Scientist: The target is a DUF1330 domain-containing protein from Cytophagales: MKLIQIFLPLYNSKGVIFKEALFEKIKAKITEDFGGLTAYQRSPAIGLWKEDDKKTVKDDIIIYEVMAEKFEKIYWKKYKTELENVFSQDVIIIRVMNIQLV

The starting nanobody, numbered sequentially: QVQLQESGGGLVQAGGSLRLSCVASGRLSSDTYSVWFRQAPGKERKFVAAIYGTVTRYAESVKGRFTISRDNAKNTVHLQMNSLKPEDTAVYYCHSRDFEVDEQYWGKGTQVTVSS

Modelled complex:
């Protein structure tokens, strides 16, 4: 079983927050492609701090998590490139770990 | 408990340089995401730069002038700030997220003041 983490920037290069609709589309695609293995927004530290206590945002990224039986290299190579284009980033970090469900 | 301590701030004339350091009191794993933020008086805290492994990111306002780097042997993250401008005046904070132990750490900040 694989845990796949996608590091997405919250702000564009000019310091303006990306539109919420962009993140909604990414969540929807992941949900569709992985059949209800939901992307847990692990700790939307930025979302929690921004909404719960109305403090200044302390993180620059949001992390989407996907659990899958295996890591499909062709799929993720293509999607990583799409995300790099959409966010205008040289590199979008996708981190993959081996996990076991108990 | 790991703690972060910033240093290297101070008063500098416009066009000058400063090198900020963020030293961890304990060992941070190689799987650590580190960020510099800054906050000017009366303003929101703003992203400056981030580093994870060999990947770096910069706010547009600092690209080409600031460089983030990490010295794993010294558990230190640096921010080299060149061609400083008065608008760079702020308290600079470091933050690190160690994914190996799933912990986050914050520094208390260091003041940078750029005079015109």
């Amino acid at each position: 079983m694989k845990l796949i983490q996608i590091f997405l920037p919250l702000y564009n290069s000019k310091g303006v927050i990306f539109k919420e609709a962009l993140f909604e589309k990414i969540k929807a695609k992941i949900t569709e492609d992985f059949g209800g293995l939901t992307a847990y927004q692990r700790s939307p530290a930025i979302g929690l701090w921004k909404e719960d206590d109305k403090k200044t945002v302390k993180d620059d990224i949001i992390i989407y998590e996907v659990m899958a039986e295996k890591f499909e290299k062709i799929y993720w190579k293509k999607y990583k490139t799409e995300l790099e284009n959409v966010f205008s980033q040289d590199v979008i970090i996708i981190r993959v770990m081996n996990i076991q469900l108990v | 408990q790991v703690q972060l301590q910033e240093s290297g701030g101070g008063l500098v004339q416009a066009g000058g340089s400063l090198r900020l350091s963020c030293v961890a009191s304990g060992r941070l794993s190689s799987d650590t995401y580190s960020v510099w933020f800054r906050q000017a008086p009366g303003k929101e805290r703003k992203f400056v730069a981030a580093i994870y492994g060999t990947v770096t990111r910069y706010a547009e306002s600092v690209k080409g002038r600031f460089t983030i780097s990490r010295d794993n042997a010294k558990n230190t993250v640096h921010l080299q700030m060149n061609s400083l401008k008065p608008e760079d005046t702020a308290v600079y904070y470091c933050h690190s997220r160690d994914f190996e132990v799933d912990e986050q750490y914050w520094g208390k900040g260091t003041q940078v003041t750029v005079s015109s």

Colleague: All structures and outcomes here are computed, not measured.

Scientist: With Tyr52Phe in CDR2 and Gln104Lys in CDR3, is binding tighter or looser?

Colleague: Looser, by prediction. Tyr52 lies against target Ile93 and hydrogen-bonds to target Arg95, while Gln104 grazes target Asp59. Phenylalanine lacks the hydroxyl, but the variant has no reliable pose, so the cause is unclear.

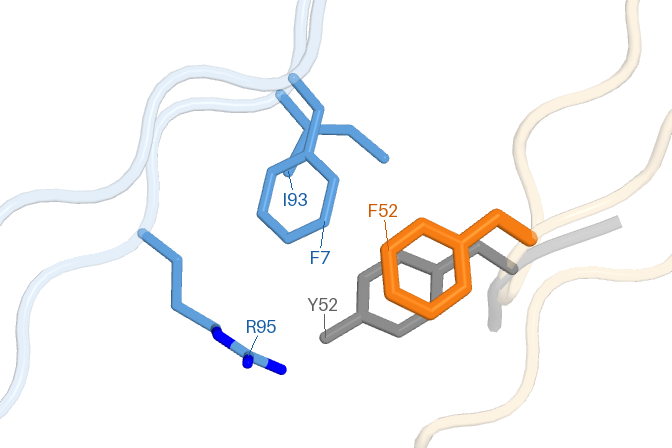
Tyr52Phe by target Phe7, Ile93 and Arg95, with the old side chain gray, the new orange and the target blue. These views use one predicted model apiece and draw its polar contacts as dashes; the description keeps to bonds found in a majority of the models.

Scientist: Would Tyr33Trp, Val35Leu, Arg57Ser and Ala59Thr hurt the grip?

Colleague: Yes, severely, in the model, leaving no credible pose. In the incumbent, CDR1's Tyr33 and Val35 and CDR2's Arg57 all meet target Asp60, and Ala59 brushes target Ser13. Bulkier neighbors and a missing salt bridge may disrupt the pocket around Asp60.

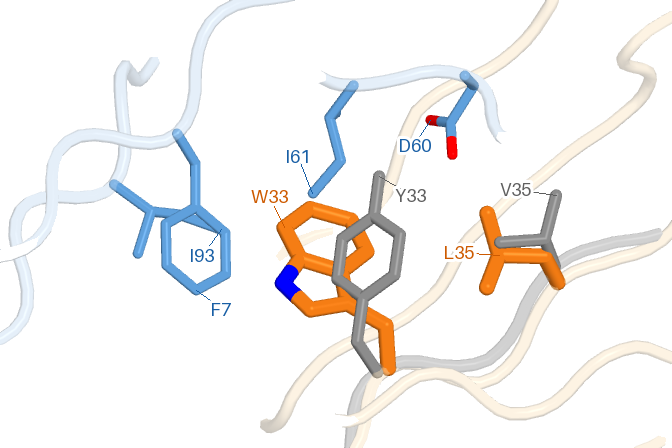
Tyr33Trp and Val35Leu on the earlier pose, near target Phe7, Asp60 and Ile61.

Scientist: Which way does binding move with Arg97Trp and Gln104Lys, both in CDR3?

Colleague: Upward, as predicted, making this the incumbent. Arg97 only skims target Ser43 and Ile63, whereas tryptophan rests on target Ile61 and Ile63. Lys104 forms a salt bridge with target Asp59. Covering hydrophobic surface and pairing charges could both help, though their shares are unknown.

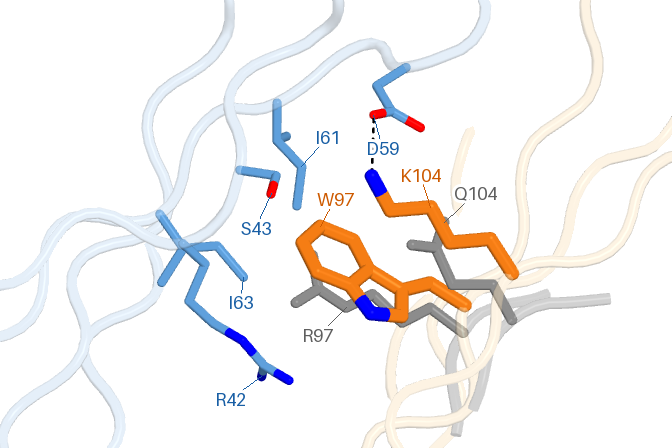
Arg97Trp and Gln104Lys by target Asp59, Ile61 and Ile63.

Scientist: Assess whether Val35Lys, Arg57Tyr, His95Gly and Trp97Glu damage binding.

Colleague: They do; predicted binding suffers greatly, with no dependable pose. The mutations remove Arg57's salt bridge to target Asp60, CDR3 His95's hydrogen bond to target Asp59, and Trp97's cover over the target isoleucines. Any could matter.

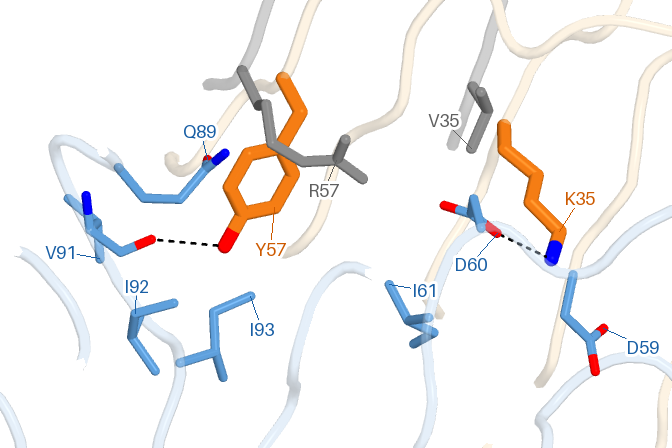
Arg57Tyr and Val35Lys near target Asp59, Asp60 and Ile61.

Scientist: Tighter or looser with Val55Phe in CDR2 and Glu100Asp in CDR3?

Colleague: Predicted to be looser. Phe55 touches target Val91 and Ile93 just as valine does, and neither acid at 100 makes lasting contact. Elsewhere, some packing appears, but binder Glu60 loses a hydrogen bond to target Ser13. The contacts offer no clear explanation.

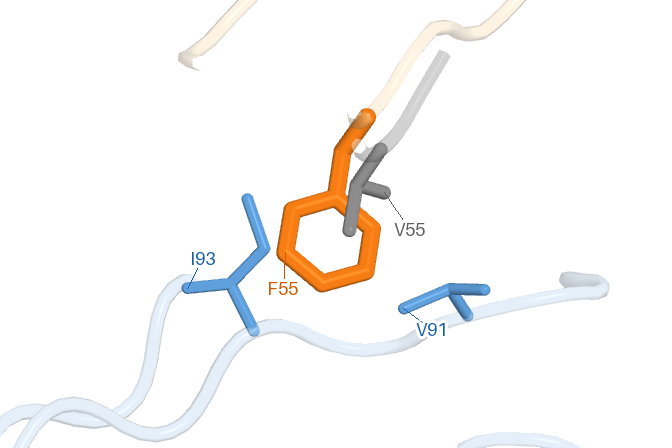
Val55Phe against target Val91 and Ile93.

Scientist: Would Val55Asp and Lys104Leu weaken the hold?

Colleague: Yes, sharply, by computation, and no pose is trustworthy. Aspartate would put charge against hydrophobic target Val91 and Ile93, while leucine cannot keep the salt bridge to target Asp59. Both look like mismatches.

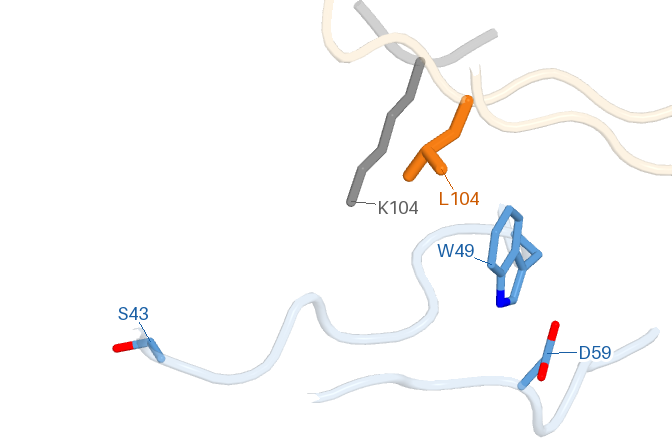
Lys104Leu near target Ser43, Trp49 and Asp59.

Scientist: Where does binding go with Tyr52Phe alone?

Colleague: It stays about flat in the prediction, so the incumbent stands. The ring still meets target Phe7 and Ile93. Its hydrogen bond to target Arg95 goes, as does binder Phe99's contact there, so the hydroxyl seems dispensable.

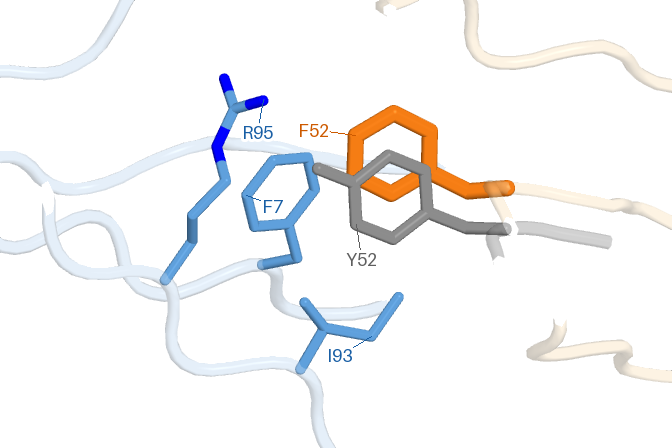
Tyr52Phe beside target Phe7, Ile93 and Arg95.

Scientist: Do Ala50Leu in CDR2 and Phe99Trp in CDR3 damage binding?

Colleague: They do, heavily, in the model, which finds no convincing pose. Ala50 sits at the edge of target Asp60, and Phe99 nestles against target Phe7, Ile63 and Arg95. Both replacements are larger, so crowding is plausible.

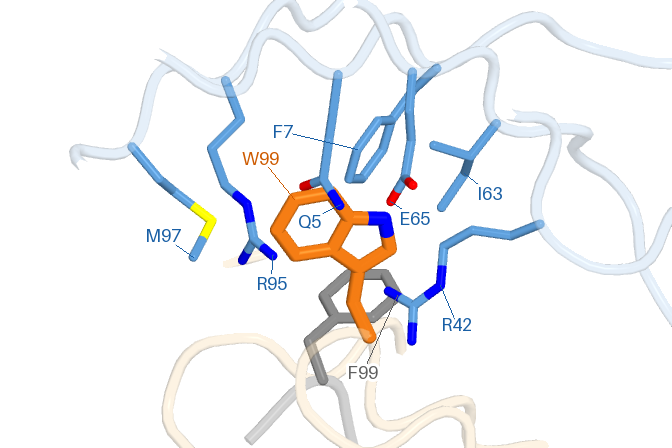
Phe99Trp on the earlier pose, among target Phe7, Arg42, Ile63 and Arg95.

Scientist: Is the Tyr33Gly, Tyr52Pro variant tighter or looser?

Colleague: Much looser, by prediction, without a settled pose. Tyr33 hydrogen-bonds to target Asp60 and leans on Ile61, while Tyr52 covers target Phe7 and Ile93. Removing both rings probably hollows out the interface.

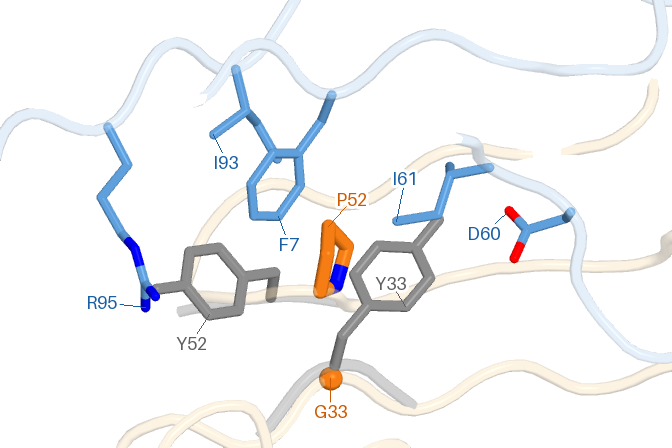
Tyr52Pro and Tyr33Gly on the earlier pose, near target Phe7, Asp60 and Ile93.

Scientist: Would Tyr52Phe, Gly53Ser, Phe99Leu and Glu100Asp hurt the grip?

Colleague: No, they are predicted to improve it, and all four join the incumbent. Leu99 keeps target Phe7 and Ile63 but trades Arg95 for Arg42, gaining a backbone hydrogen bond there. Phe52 lies against target Phe7, Ile93 and Arg95. Positions 53 and 100 make no persistent contact. Leucine may fit better, but this step doesn't isolate it.

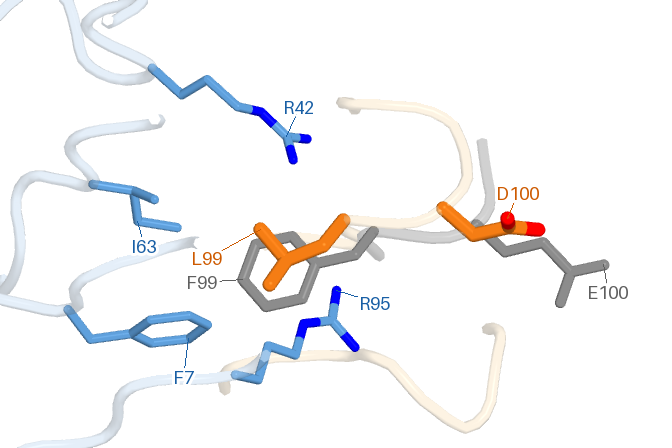
Phe99Leu and Glu100Asp with target Phe7, Arg42, Ile63 and Arg95.

Scientist: Which direction does Arg57Asp take binding?

Colleague: Steeply downward, as modelled, with no reliable pose. Arg57 pairs with target Asp60 and touches target Gln89. Reversing its charge likely turns attraction into repulsion, and here one mutation accounts for the whole loss.

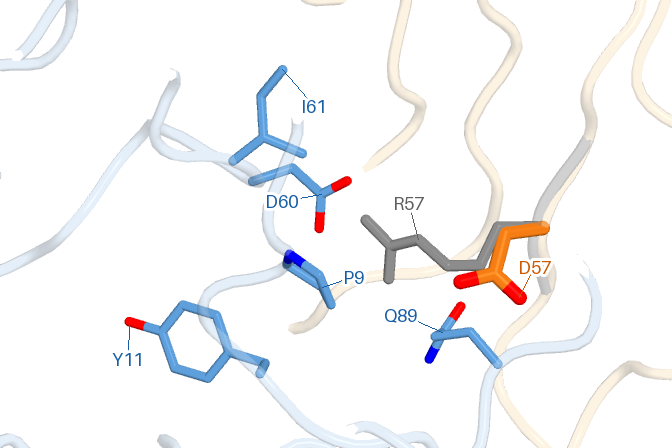
Arg57Asp on the earlier pose, near target Tyr11, Asp60 and Gln89.

Scientist: Assess whether Ala50Pro harms binding.

Colleague: It doesn't; predicted binding improves, and the incumbent takes the proline. Like alanine, it only grazes target Asp60. The gains lie elsewhere: framework Phe47 meets target Tyr11 and Asn12, and binder Arg57 hydrogen-bonds to the Tyr11 backbone. The compact, rigid proline may reposition its neighbors toward that loop.

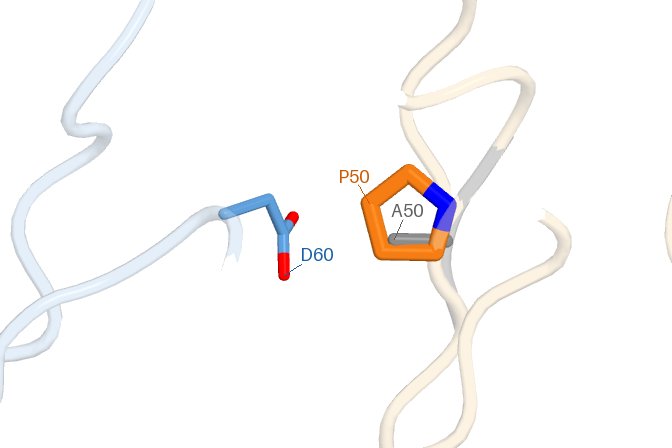
Ala50Pro beside target Asp60.

Scientist: Tighter or looser with Asp31His in CDR1 and Phe52Leu?

Colleague: Far looser, computationally. His31 still touches target Arg95 but loses aspartate's salt bridge. Leu52 keeps target Phe7 and Ile93 without reaching Arg95. Binder Val55 also leaves its hydrophobic patch, and Arg57 lets go of target Tyr11. New contacts, including a salt bridge from binder Glu44 to target Lys58, apparently cannot compensate.

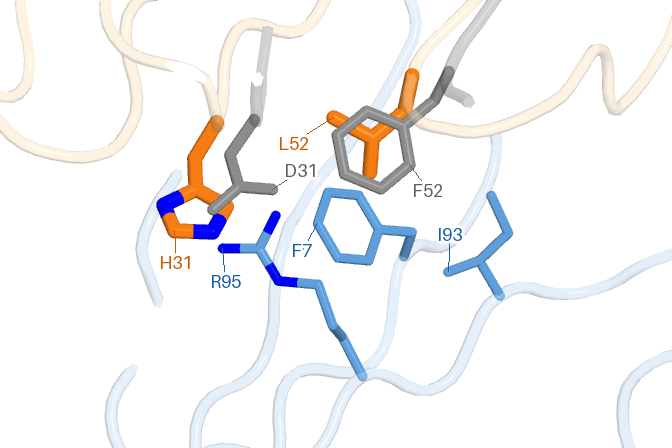
Phe52Leu and Asp31His by target Phe7, Ile93 and Arg95.

Scientist: Would Tyr33Ile and Leu99Phe loosen the hold?

Colleague: Yes, greatly, by prediction, and no pose is credible. Isoleucine cannot make Tyr33's hydrogen bond to target Asp60, and Leu99's backbone bond to target Arg42 may go too. Earlier incumbents accommodate Phe99, which casts suspicion on position 33 without proving it.

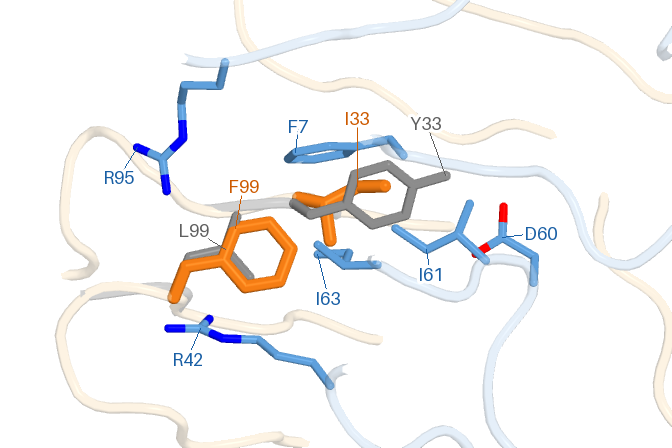
Leu99Phe and Tyr33Ile on the earlier pose, near target Phe7, Arg42 and Asp60.

Scientist: How does binding move with Asp31Phe, Val35Glu, Phe52Leu and Asp102Glu?

Colleague: Far downward in the model, with no dependable pose. Target Arg95 loses its acidic partner and the neighboring ring, and Glu35 would bring negative charge to target Asp60. Asp102, in CDR3, only brushes target Arg42, so it seems a lesser suspect.

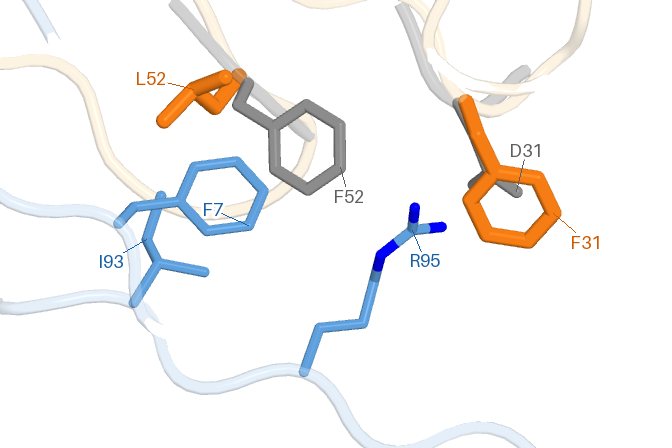
Phe52Leu and Asp31Phe on the earlier pose, near target Phe7, Ile93 and Arg95.

Scientist: Do Tyr33Leu, Val55Ala, Arg57Gln and Leu99Phe damage binding?

Colleague: They do; predicted binding suffers badly, and the pose is uncertain. Leu33 has no hydroxyl for target Asp60, and Gln57 has no charge for it. Ala55 offers target Val91 and Ile93 less surface, and Phe99 displaces the leucine by target Arg42. These losses may add up.

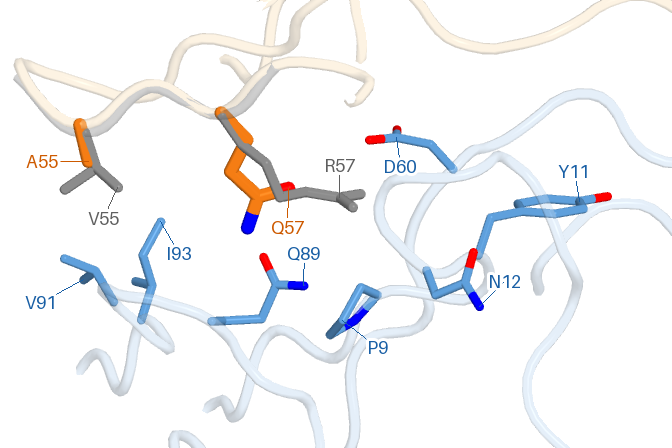
Arg57Gln and Val55Ala on the earlier pose, near target Asp60, Val91 and Ile93.

Scientist: Are Asp31Glu, Val35Arg, Phe52Asp and Asp102Glu together tighter or looser?

Colleague: Predicted to be much looser, lacking a convincing pose. Positions 31 and 102 stay acidic, but Asp52 would put charge on target Phe7 and Ile93. Arg35 complements target Asp60 in charge, yet may be too long for valine's space.

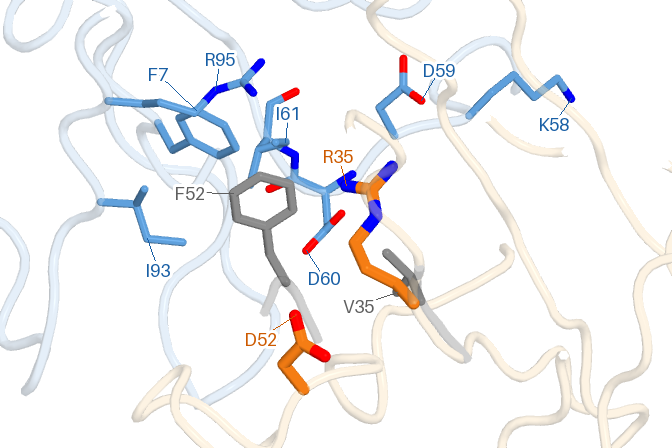
Val35Arg and Phe52Asp on the earlier pose, near target Phe7, Asp60 and Ile93.

Scientist: Would Asp102Gly hurt the grip?

Colleague: No, predicted binding holds about steady, and the incumbent stays. Either residue only skims target Arg42, which suggests this side chain contributes little. Binder Lys104 loses some packing with target Asp59, at no evident cost.

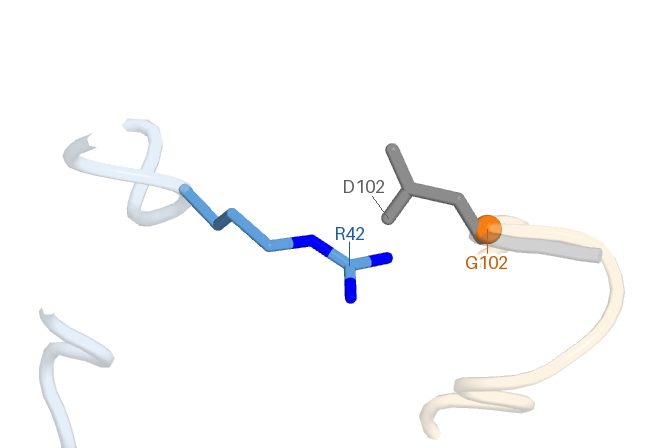
Asp102Gly near target Arg42.

Scientist: Which way does binding go with Asp31Gln, Phe52Leu, Arg57Leu and Tyr58Thr?

Colleague: Strongly downward, as computed, with no trustworthy pose. The salt bridges to target Arg95 and Asp60 both become impossible, and the ring over target Phe7 goes. Tyr58 in CDR2 scarcely reaches target Ser13, so the other three are likelier causes.

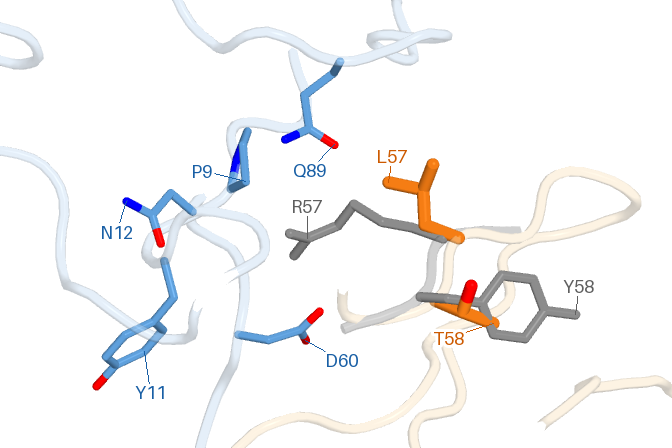
Arg57Leu and Tyr58Thr on the earlier pose, near target Tyr11, Asp60 and Gln89.

Scientist: Which design is best overall?

Colleague: The incumbent carrying Ala50Pro, Tyr52Phe, Gly53Ser, Arg97Trp, Phe99Leu, Glu100Asp and Gln104Lys. It is predicted to bind far better than the start, with moderate confidence in its interface: QVQLQESGGGLVQAGGSLRLSCVASGRLSSDTYSVWFRQAPGKERKFVAPIFSTVTRYAESVKGRFTISRDNAKNTVHLQMNSLKPEDTAVYYCHSWDLDVDEKYWGKGTQVTVSS

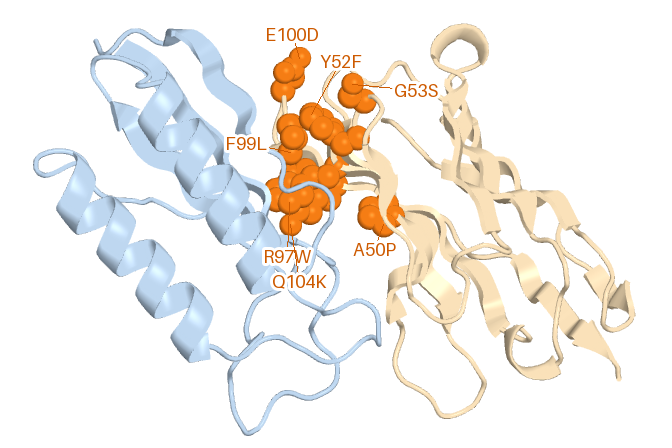
The final complex, target pale blue and binder pale orange, with side chains that differ from the start as orange spheres.

Scientist: What does this target want from a binder?

Colleague: The predictions favor hydrophobic cover for its strands: an aromatic ring at binder position 52 over Phe7 and Ile93, valine at 55 on Val91 and Ile93, tryptophan at 97 on Ile61 and Ile63, and leucine at 99 on Phe7 and Ile63.

They also favor partners for its charges. Target Asp60 takes binder Arg57 and Tyr33, with a small Val35 alongside. Target Asp59 takes binder Lys104 and His95, and target Arg95 takes binder Asp31. Proline at 50 appears to help the binder engage the target's Tyr11 loop.

The clearest thing to avoid is an acid at 57. Mutations tested only in combination also argue against charge at 52 or 55, losing the rings at 33 or 52, and larger side chains at 35.